# Substitutions in a helical minibinder against a Striga RING-type E3 ubiquitin transferase

The starting design is a 94-residue helical minibinder that meets its target, a RING-type E3 ubiquitin transferase from Striga, with helices 1, 2 and 4. The structures and the effect of each substitution are computed by prediction, not measured.

Target sequence: MDPNPNPNPVDNRRRPGYEYRHQIEIDEGRVNTNRRISLEGRCAFEFQTRTNFILKPRDSGAGEITLCSETISERLFGYEFDYELFPHSQYRLREYWMPEAQIQELIREATDLCRSTLLSTADRGPRVIPVTLRIVVCTVQQDGEELGATMDRAIRVENLVPDPVDVNWALGVFVMEHMARSRLEDVELGFGLMRSCPICERAPTLGAQLSTIACGHTFHSHCIVRSLRNKNSCPVCNVPVYDENPE

Starting design: SEEEEEKQKKAKEEFAKRVISAIIRALQLKGDEGDEEAEKAALLIHDLMKEVIEAIKEGDLKKIDEIIEEFEKKSPDYLKPIFKALKKLAKKLK

Folding the sequences together gives this model.
């Protein structure tokens, strides 16, 4: 029995099947002197978020199972710390379903490291400072859960909405500004919102992000965005989904 | 209420950061591929973001239109789609 009577912390308990670890370091070995990056007298931080997605079976002797990985880069100029570093990386951490308090702790830790580095090396002139954030996103098998069910709900790259900058500009605008996204746990209908995705033909799992587009059809958010990369039409009714020349 | 206004300012700030930072990152990726004009544009849009965020914090949403217009005048024509998107962002912030 866990004694947790009425705490008001970050709600990590609503996600008991997921764990997150991180490490942050200045990665001096990643320097690339051949790049022609315009600094105009400023220092820049090249922040790389390297994420491993794993599954942890209930049997502690079985070890962790690596599912996939991804790397996301963001370059920020160091004098801008007044409004949080890594706005792009921060949104990606939310795609991992990381608790907001943990995201904020991570951002503060990274910001403090970057600020102290600027202060301690102020006499070295303009340069790109490589920072590596290593994240492990772990889907943890729960008591009474079959491993196959854990695998079905695992957080991994194929179940994430593609990074908006990895798609064409018009689709990127649609994803950022017009596409509604709801997690299954945040809507009253729950599993009734979508029985199965018309694209992948699978039912949503807990934590899934779903999108209903203007024509009224509902999909996994990652499914519809990937479909739209290939063709700007609803896979069910064939009407165009986004404006290819957004005003 | 004062609490609701501050919550709305924070939401607008986060929305602007998300959209503008995605634009900056897209330009930086083109710069990594050798497009020096895109790399310079990324710096320009970064400076624009700083001014927009400060205007949001000050509650001066009309200033955002002025900021976007000033930066557009300094920008090459191939950035017109980006400034079109930024003007649309400004309308949504109001």
């Amino acid at each position: 029995m866990d004694p947790n009577p009425n705490p008001n912390p970050v709600d990590n308990r609503r996600r008991p099947g997921y764990e997150y670890r991180h490490q942050i370091e200045i990665d001096e070995g990643r320097v690339n002197t051949n790049r022609r990056i315009s600094l105009e007298g400023r220092c820049a931080f090249e922040f790389q978020t390297r994420t491993n997605f794993i599954l942890k079976p209930r049997d502690s002797g079985a070890g962790e199972i690596t599912l996939c990985s991804e790397t996301i880069s963001e370059r920020l100029f160091g004098y801008e710390f007044d409004y949080e570093l890594f706005p792009h990386s921060q949104y990606r951490l939310r795609e991992y379903w990381m608790p907001e308090a943990q995201i904020q702790e991570l951002i503060r830790e990274a910001t403090d490291l970057c600020r102290s580095t600027l202060l301690s090396t102020a006499d070295r002139g303009p340069r790109v400072i490589p920072v590596t954030l290593r994240i492990v996103v772990c889907t943890v098998q729960q008591d009474g859960e079959e491993l196959g069910a854990t695998m079905d709900r695992a957080i991994r790259v194929e179940n994430l909405v593609p990074d908006p900058v990895d798609v064409n500009w018009a689709l990127g605008v649609f994803v950022m500004e017009h596409m509604a996204r709801s997690r299954l746990e945040d809507v009253e209908l729950g599993f009734g919102l979508m029985r199965s995705c018309p694209i992948c033909e699978r039912a949503p799992t807990l934590g899934a992000q779903l999108s209903t587009i203007a024509c009224g059809h509902t999909f996994h958010s990652h499914c519809i965005v990937r479909s739209l990369r290939n063709k700007n039409s609803c896979p069910v009714c064939n009407v165009p989904v986004y404006d290819e020349n957004p005003e | 209420s004062e609490e609701e206004e501050e919550k709305q300012k924070k939401a607008k700030e986060e929305f602007a950061k998300r959209v503008i930072s995605a634009i900056i990152r897209a330009l930086q990726l083109k710069g990594d591929e050798g497009d020096e004009e895109a790399e310079k544009a990324a710096l320009l849009i970064h400076d624009l973001m700083k001014e927009v965020i400060e205007a949001i914090k000050e509650g001066d949403l009309k200033k955002i239109d002025e900021i976007i217009e000033e930066f557009e005048k300094k920008s090459p024509d191939y950035l017109k789609p980006i400034f079109k998107a930024l003007k649309k962002l400004a309308k949504k912030l109001k």

Binder helix 1 runs past the target's Tyr91, Pro87, Met176, Val165 and Trp169. Its Arg25 forms a salt bridge with the target's Asp163, and its Asp32 forms one with Arg75. Helix 2 lies across the target's Phe77 and neighbouring residues, while helix 4 reaches the target's Trp169, Glu177 and C-terminal Glu247. Each step modifies the working design, meaning the best one so far, and is compared with it.

## Step 1: Lys57→Arg

Lys57→Arg, in binder helix 2, leaves predicted binding unchanged. The lysine only grazes the target's Tyr83, and the arginine does little more, brushing Asp82 as well. Both are long, positive side chains at the rim of the interface, so the exchange probably matters little. Lys57 stays.

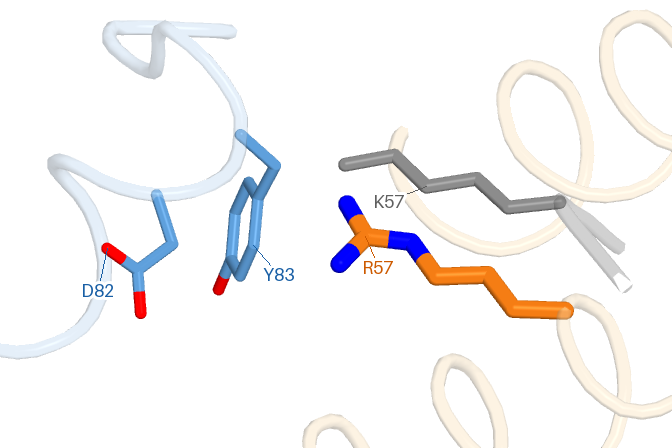
Lys57→Arg beside the target's Asp82 and Tyr83, with the old side chain gray, the new one orange and target residues blue. These views use one predicted model apiece and draw its polar contacts as dashes; some don't hold up in repeat predictions, and the text doesn't count them.

## Step 2: Pro81→Ala

With Pro81→Ala in helix 4, predicted binding is about the same. Proline makes marginal contact with the target's Trp169, and alanine makes no consistent contact with the target. There seems to be little to lose here, and the working design keeps its proline.

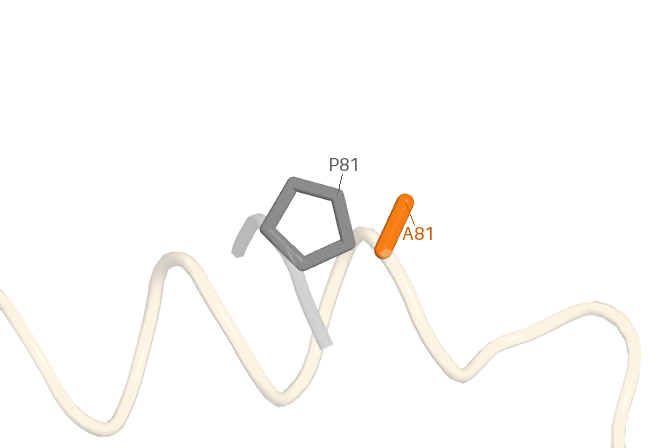
Pro81→Ala, with no target residue near enough to be drawn.

## Step 3: Lys92→Arg

Lys92→Arg, further along helix 4, makes no appreciable difference to predicted binding. Lysine's salt bridge with the target's Glu177 gives way to glancing contacts with Glu177, His178 and Glu247. That ion pair apparently contributes little, as is common near a solvent-exposed edge. The substitution is not kept.

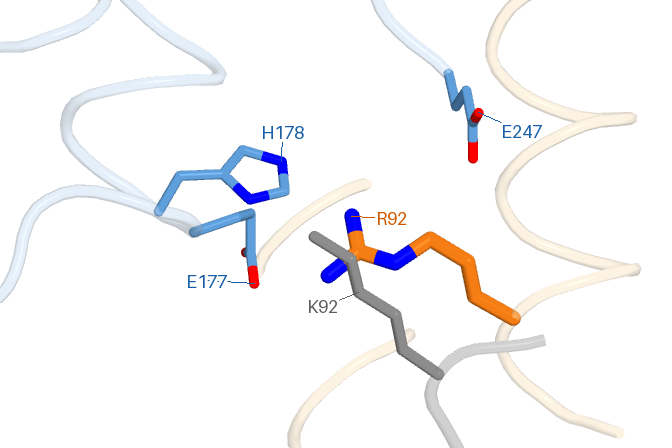
Lys92→Arg near the target's Glu177, His178 and Glu247.

## Step 4: Arg18→Lys

After Arg18→Lys in helix 1, predicted binding holds level. Both side chains lie against the target's Tyr91, which suggests that either long stalk can cover the ring. Elsewhere, the binder's Lys57 gains a hydrogen bond to the backbone of the target's Asp82, to no evident benefit. Arg18 remains.

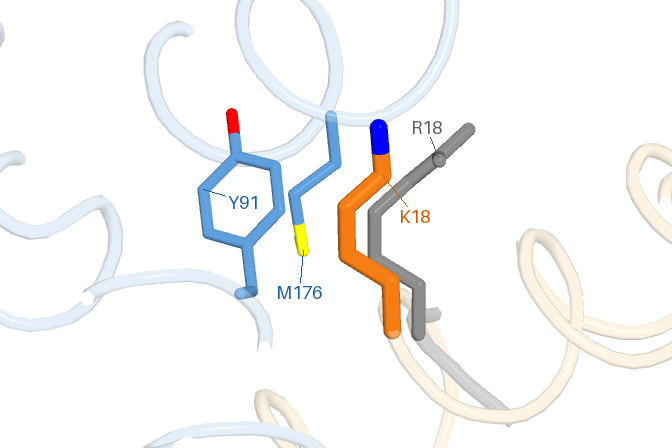
Arg18→Lys with the target's Tyr91 and Met176.

## Step 5: His46→Tyr

His46→Tyr in helix 2 also leaves predicted binding essentially unchanged. Histidine rests against the target's Phe77 and Glu80. Tyrosine keeps the Phe77 contact and hydrogen-bonds to that residue's backbone, but no longer packs against Glu80. This looks like an even trade between polar aromatic rings, and His46 is retained.

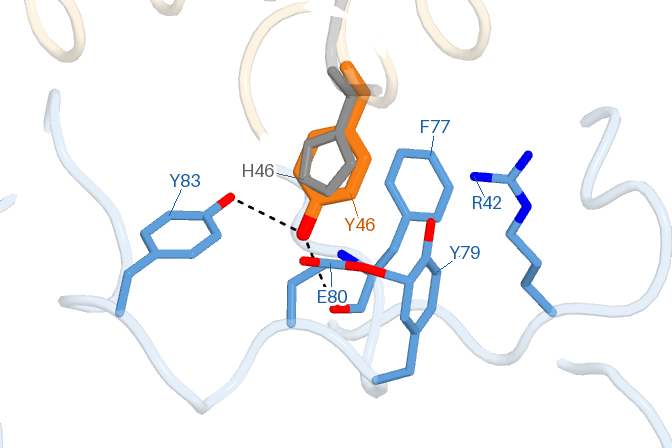
His46→Tyr among the target's Arg42, Phe77, Tyr79, Glu80 and Tyr83.

## Step 6: Ala22→Phe

Ala22→Phe, in helix 1, improves predicted binding. Alanine reaches only the target's Met176, whereas the phenyl ring settles among Pro164, Val165, Trp169, Gly172, Val173 and Met176. These residues line a hydrophobic pocket that a methyl group leaves largely empty, and filling it is the likely source of the gain.

Other binder residues adjust too: Arg18 now meets the target's Met176, Val19 meets Glu177, and Ile82 takes over from Ala85 against Trp169. Phe22 enters the working design.

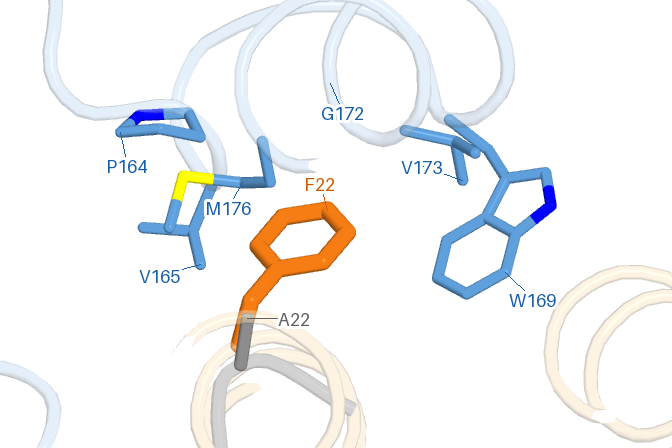
Ala22→Phe among the target's Pro164, Val165, Trp169, Gly172, Val173 and Met176.

## Step 7: Phe22→Asp

Phe22→Asp sharply reduces predicted binding. Aspartate hydrogen-bonds to the target's His88 and still touches Val165 and Met176, but it leaves the rest of the pocket vacant. The packing made by the binder's Val19 and Ile82 goes too. One hydrogen bond is probably poor compensation for losing the ring and placing a carboxylate in nonpolar surroundings. Phe22 stays.

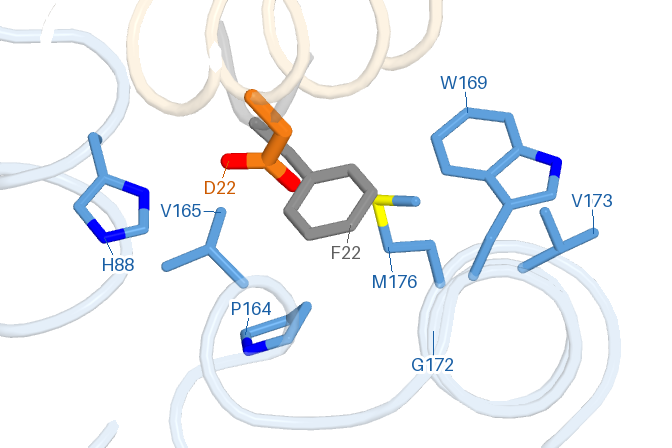
Phe22→Asp with the target's His88, Pro164, Val165, Trp169, Gly172, Val173 and Met176.

## Step 8: Ile82→Val

With Ile82→Val in helix 4, predicted binding improves. Both residues pack against the target's Trp169, so the local contacts do not explain the result. Nearby, the binder's Lys84 gains packing against the target's Pro246 and hydrogen bonds to the backbones of Pro246 and Glu247, while the binder's Lys92 loses a hydrogen bond to His178. The shorter side chain may let helix 4 sit a little differently. Val82 is carried forward.

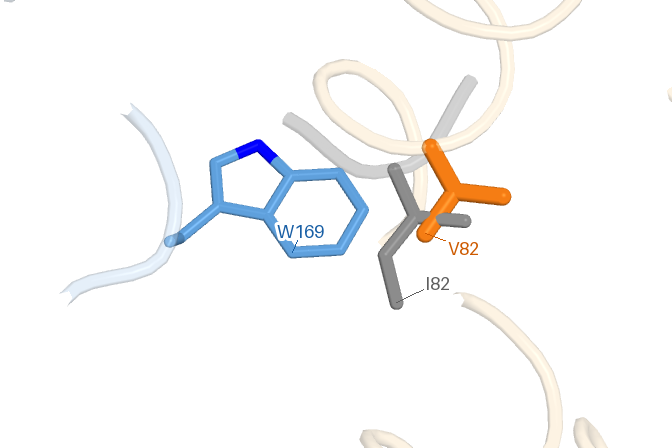
Ile82→Val against the target's Trp169.

## Step 9: Leu43→Ile

Predicted binding is unchanged by Leu43→Ile in helix 2. Leucine spreads across the target's Ser38, Leu39, Glu40, Arg42 and Phe77, while isoleucine, branched closer to the backbone, reaches only Glu40 and Phe77. The smaller footprint appears to be sufficient, but brings no advantage, so the working design keeps Leu43.

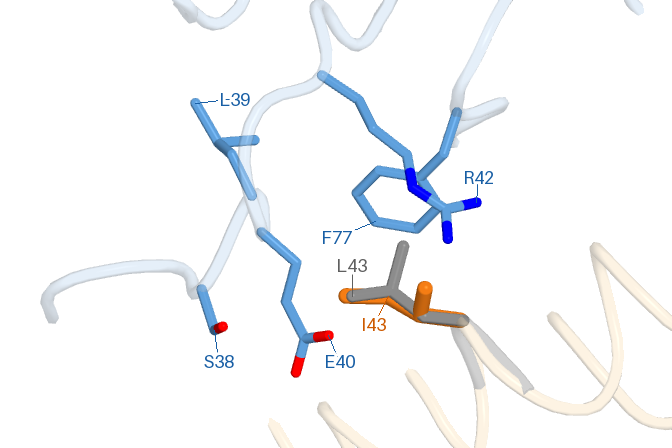
Leu43→Ile beside the target's Ser38, Leu39, Glu40, Arg42 and Phe77.

## Step 10: Val19→Leu, Leu29→Lys and Leu89→Met

Made together, Val19→Leu and Leu29→Lys in helix 1 and Leu89→Met in helix 4 reduce predicted binding. Leu19 only skims the target's Glu177, where valine packed against it, and Met89 loses leucine's faint contact with the same residue. Lys29 preserves the packing against the target's Val165 and adds a salt bridge with Asp166.

The binder's Lys84 also lets go of the target's Pro246 and Glu247 backbone. The loss cannot be assigned to any one substitution, and the set is dropped.

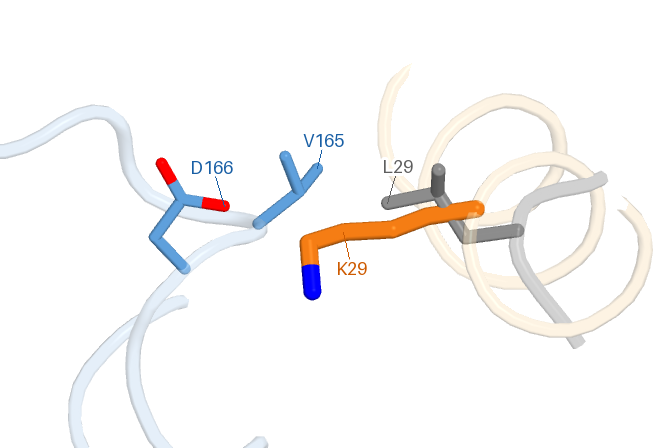
Leu29→Lys beside the target's Val165 and Asp166.

## Step 11: Arg25→Met, Leu29→Trp and Asp32→Glu

Combining Arg25→Met, Leu29→Trp and Asp32→Glu along helix 1 greatly reduces predicted binding. Methionine retains arginine's packing against the target's Glu74, His88 and Val165, but cannot replace its salt bridge with Asp163 or its hydrogen bonds to His88 and the Ser73 backbone. Trp29 touches the target's Val165, as leucine did. Glu32 loses the salt bridge with the target's Arg75 and lies near the like-charged Glu46.

Dismantling these polar contacts is a plausible cause, although the separate contributions are unknown. None of the substitutions is kept.

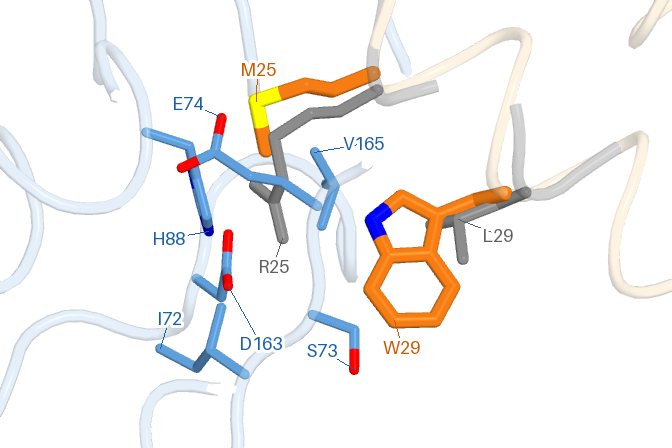
Arg25→Met and Leu29→Trp with the target's Ile72, Ser73, Glu74, His88, Asp163 and Val165.

## Step 12: Glu14→Trp

Glu14→Trp in helix 1 leaves predicted binding about where it was. Glutamate forms a salt bridge with the target's Arg94 but also sits close to the negative Glu84. Tryptophan removes both interactions and lays its indole against the target's Pro87, Gln90 and Tyr91. The gains and losses may simply cancel, and Glu14 stays.

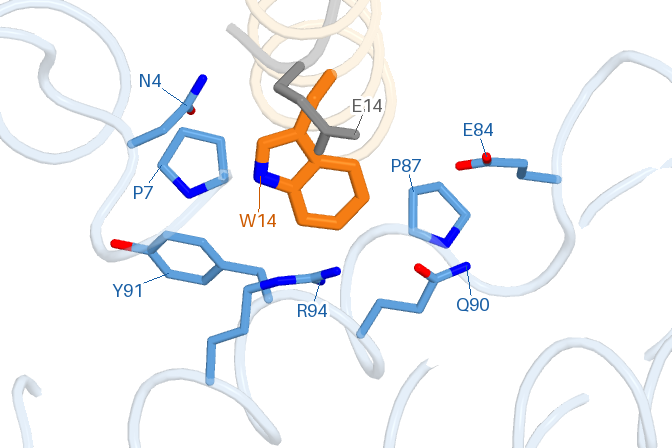
Glu14→Trp near the target's Glu84, Pro87, Gln90, Tyr91 and Arg94.

## Step 13: Asp32→Tyr

Predicted binding is reduced by Asp32→Tyr in helix 1. The ring packs against the target's Glu46 and Arg75, but the salt bridge with Arg75 is gone, and the binder's Arg25 loses contact with the target's Glu74. Since glutamate also failed to make this bridge in step 11, the site seems to favor both aspartate's charge and its short reach. Asp32 is retained.

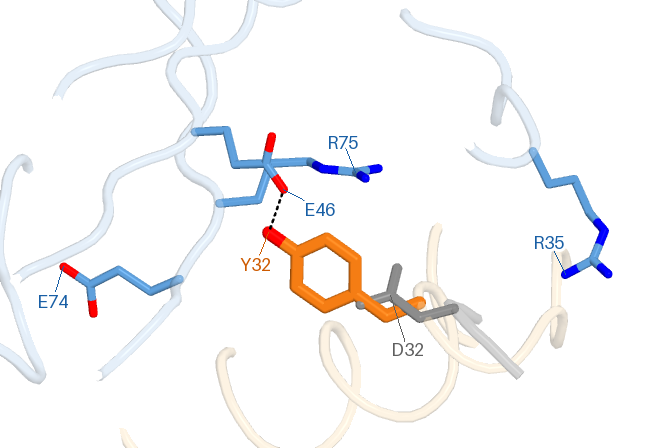
Asp32→Tyr among the target's Arg35, Glu46, Glu74 and Arg75.

## Step 14: Phe15→Thr

Phe15→Thr, also in helix 1, reduces predicted binding. Phenylalanine rests against the target's Glu177, whereas threonine makes no lasting contact with the target. The binder's Lys84 again loses its hold on the target's Pro246 and Glu247 backbone. The large ring may support the binder's own helix packing as well as the interface, so the effect need not be purely local. Phe15 remains.

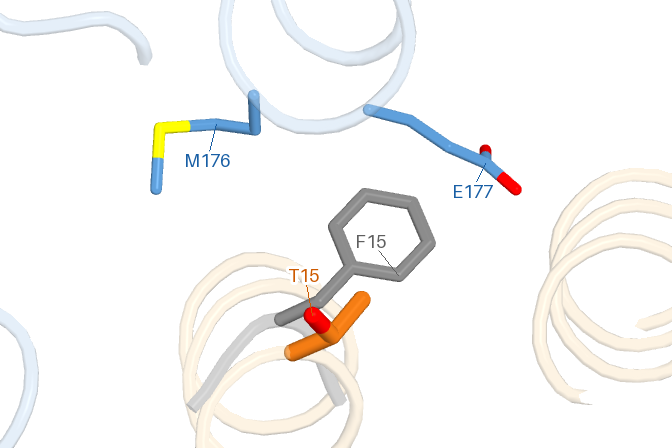
Phe15→Thr near the target's Met176 and Glu177.

## Step 15: Pro81→Trp

With Pro81→Trp in helix 4, predicted binding is reduced. Tryptophan makes fuller contact with the target's Trp169 than proline does, but other interactions suffer. The binder's Phe15 comes off the target's Glu177, its Arg25 comes off Glu74, and its Lys84 loses the hydrogen bond to Pro246. Alanine was tolerated here in the starting design, so the likelier problem is bulk that disturbs the fit. Pro81 stays.

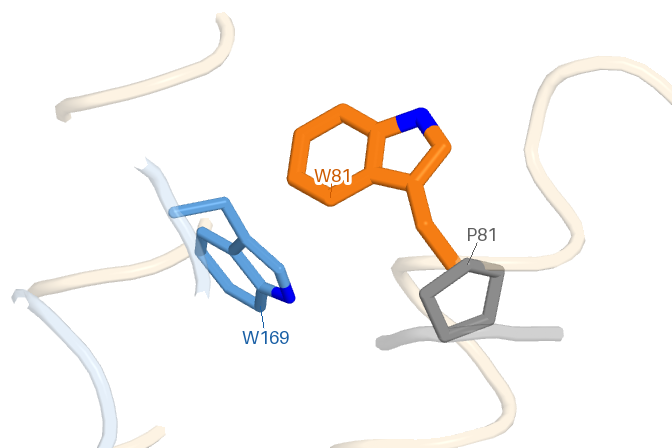
Pro81→Trp against the target's Trp169.

## Step 16: Phe22→Arg

Phe22→Arg reduces predicted binding severely. Arginine still reaches the target's Val165, Trp169 and Met176, but not Pro164, Gly172 or Val173. The binder shifts on the target, its Lys17 losing a salt bridge with Glu84 and its Arg18 losing contact with Tyr91 and the Met176 backbone. Together with the alanine and aspartate results, this suggests a pocket that prefers a large nonpolar group and resists either charge. Phe22 is kept.

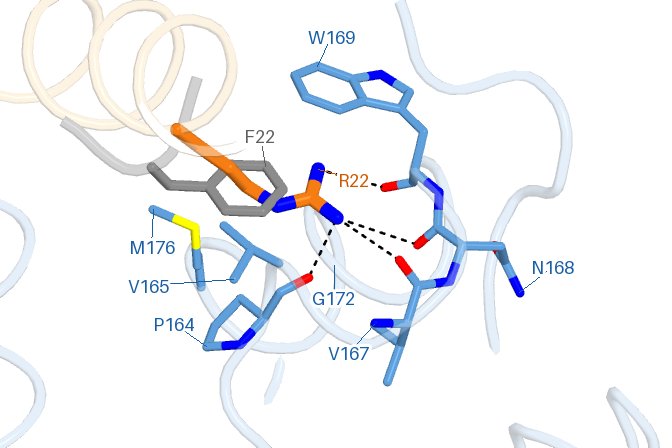
Phe22→Arg with the target's Pro164, Val165, Val167, Asn168, Trp169, Gly172 and Met176.

## Step 17: Glu14→Trp, Leu29→Lys and Leu43→Ile

Together, Glu14→Trp, Leu29→Lys and Leu43→Ile improve predicted binding. Trp14 replaces glutamate's mixed electrostatics with packing against the target's Gln90, Tyr91 and Arg94. Where leucine packed against the target's Val165, Lys29 hydrogen-bonds to that residue's backbone and pairs with Asp166. Ile43 again narrows its contacts to the target's Glu40 and Phe77, and the binder's Ala26 gains contact with Trp169.

Trp14 and Ile43 were each neutral alone, which makes Lys29 a tempting explanation. However, it was never tried alone and also belonged to the unfavorable set in step 10, so the credit goes to the combination. All three are carried forward.

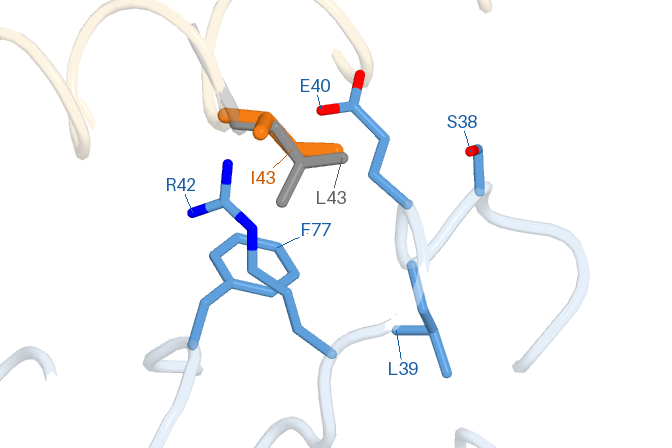
Leu43→Ile alongside the target's Ser38, Leu39, Glu40, Arg42 and Phe77.

## The final design

The best design overall carries Glu14→Trp, Ala22→Phe, Leu29→Lys, Leu43→Ile and Ile82→Val. Its predicted binding is much improved over the start, and its interface is modelled with confidence.

Final sequence: SEEEEEKQKKAKEWFAKRVISFIIRALQKKGDEGDEEAEKAAILIHDLMKEVIEAIKEGDLKKIDEIIEEFEKKSPDYLKPVFKALKKLAKKLK

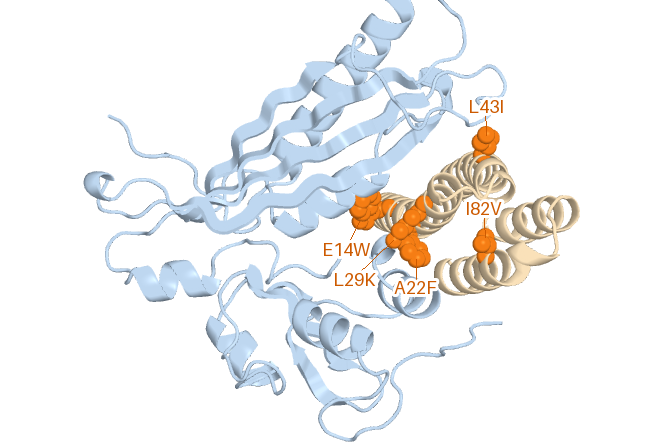
The final complex, with the target pale blue, the binder pale orange and the side chains that differ from the start as orange spheres.

## What this target wants from a binder

Above all, the predictions favor a large nonpolar ring at binder position 22, filling the pocket around the target's Val165, Trp169 and Met176. They also favor keeping Phe15 against the target's Glu177, and the smaller valine over isoleucine at position 82, beside the target's Trp169.

Next to the pocket, the favored arrangement is one of matched charges: the binder's Asp32 with the target's Arg75, Arg25 with Asp163, and Lys29 with Asp166. The evidence is most direct for Asp32, since the other two were changed only in combinations. Trp14 and Ile43 are favored as part of the set with Lys29, and conservative exchanges at binder positions 18, 46, 57 and 92 make little predicted difference.

The predictions argue against either charge at binder position 22, a small polar residue at 15, a bulky ring at 81, and substitutions that break the salt bridges of Arg25 and Asp32.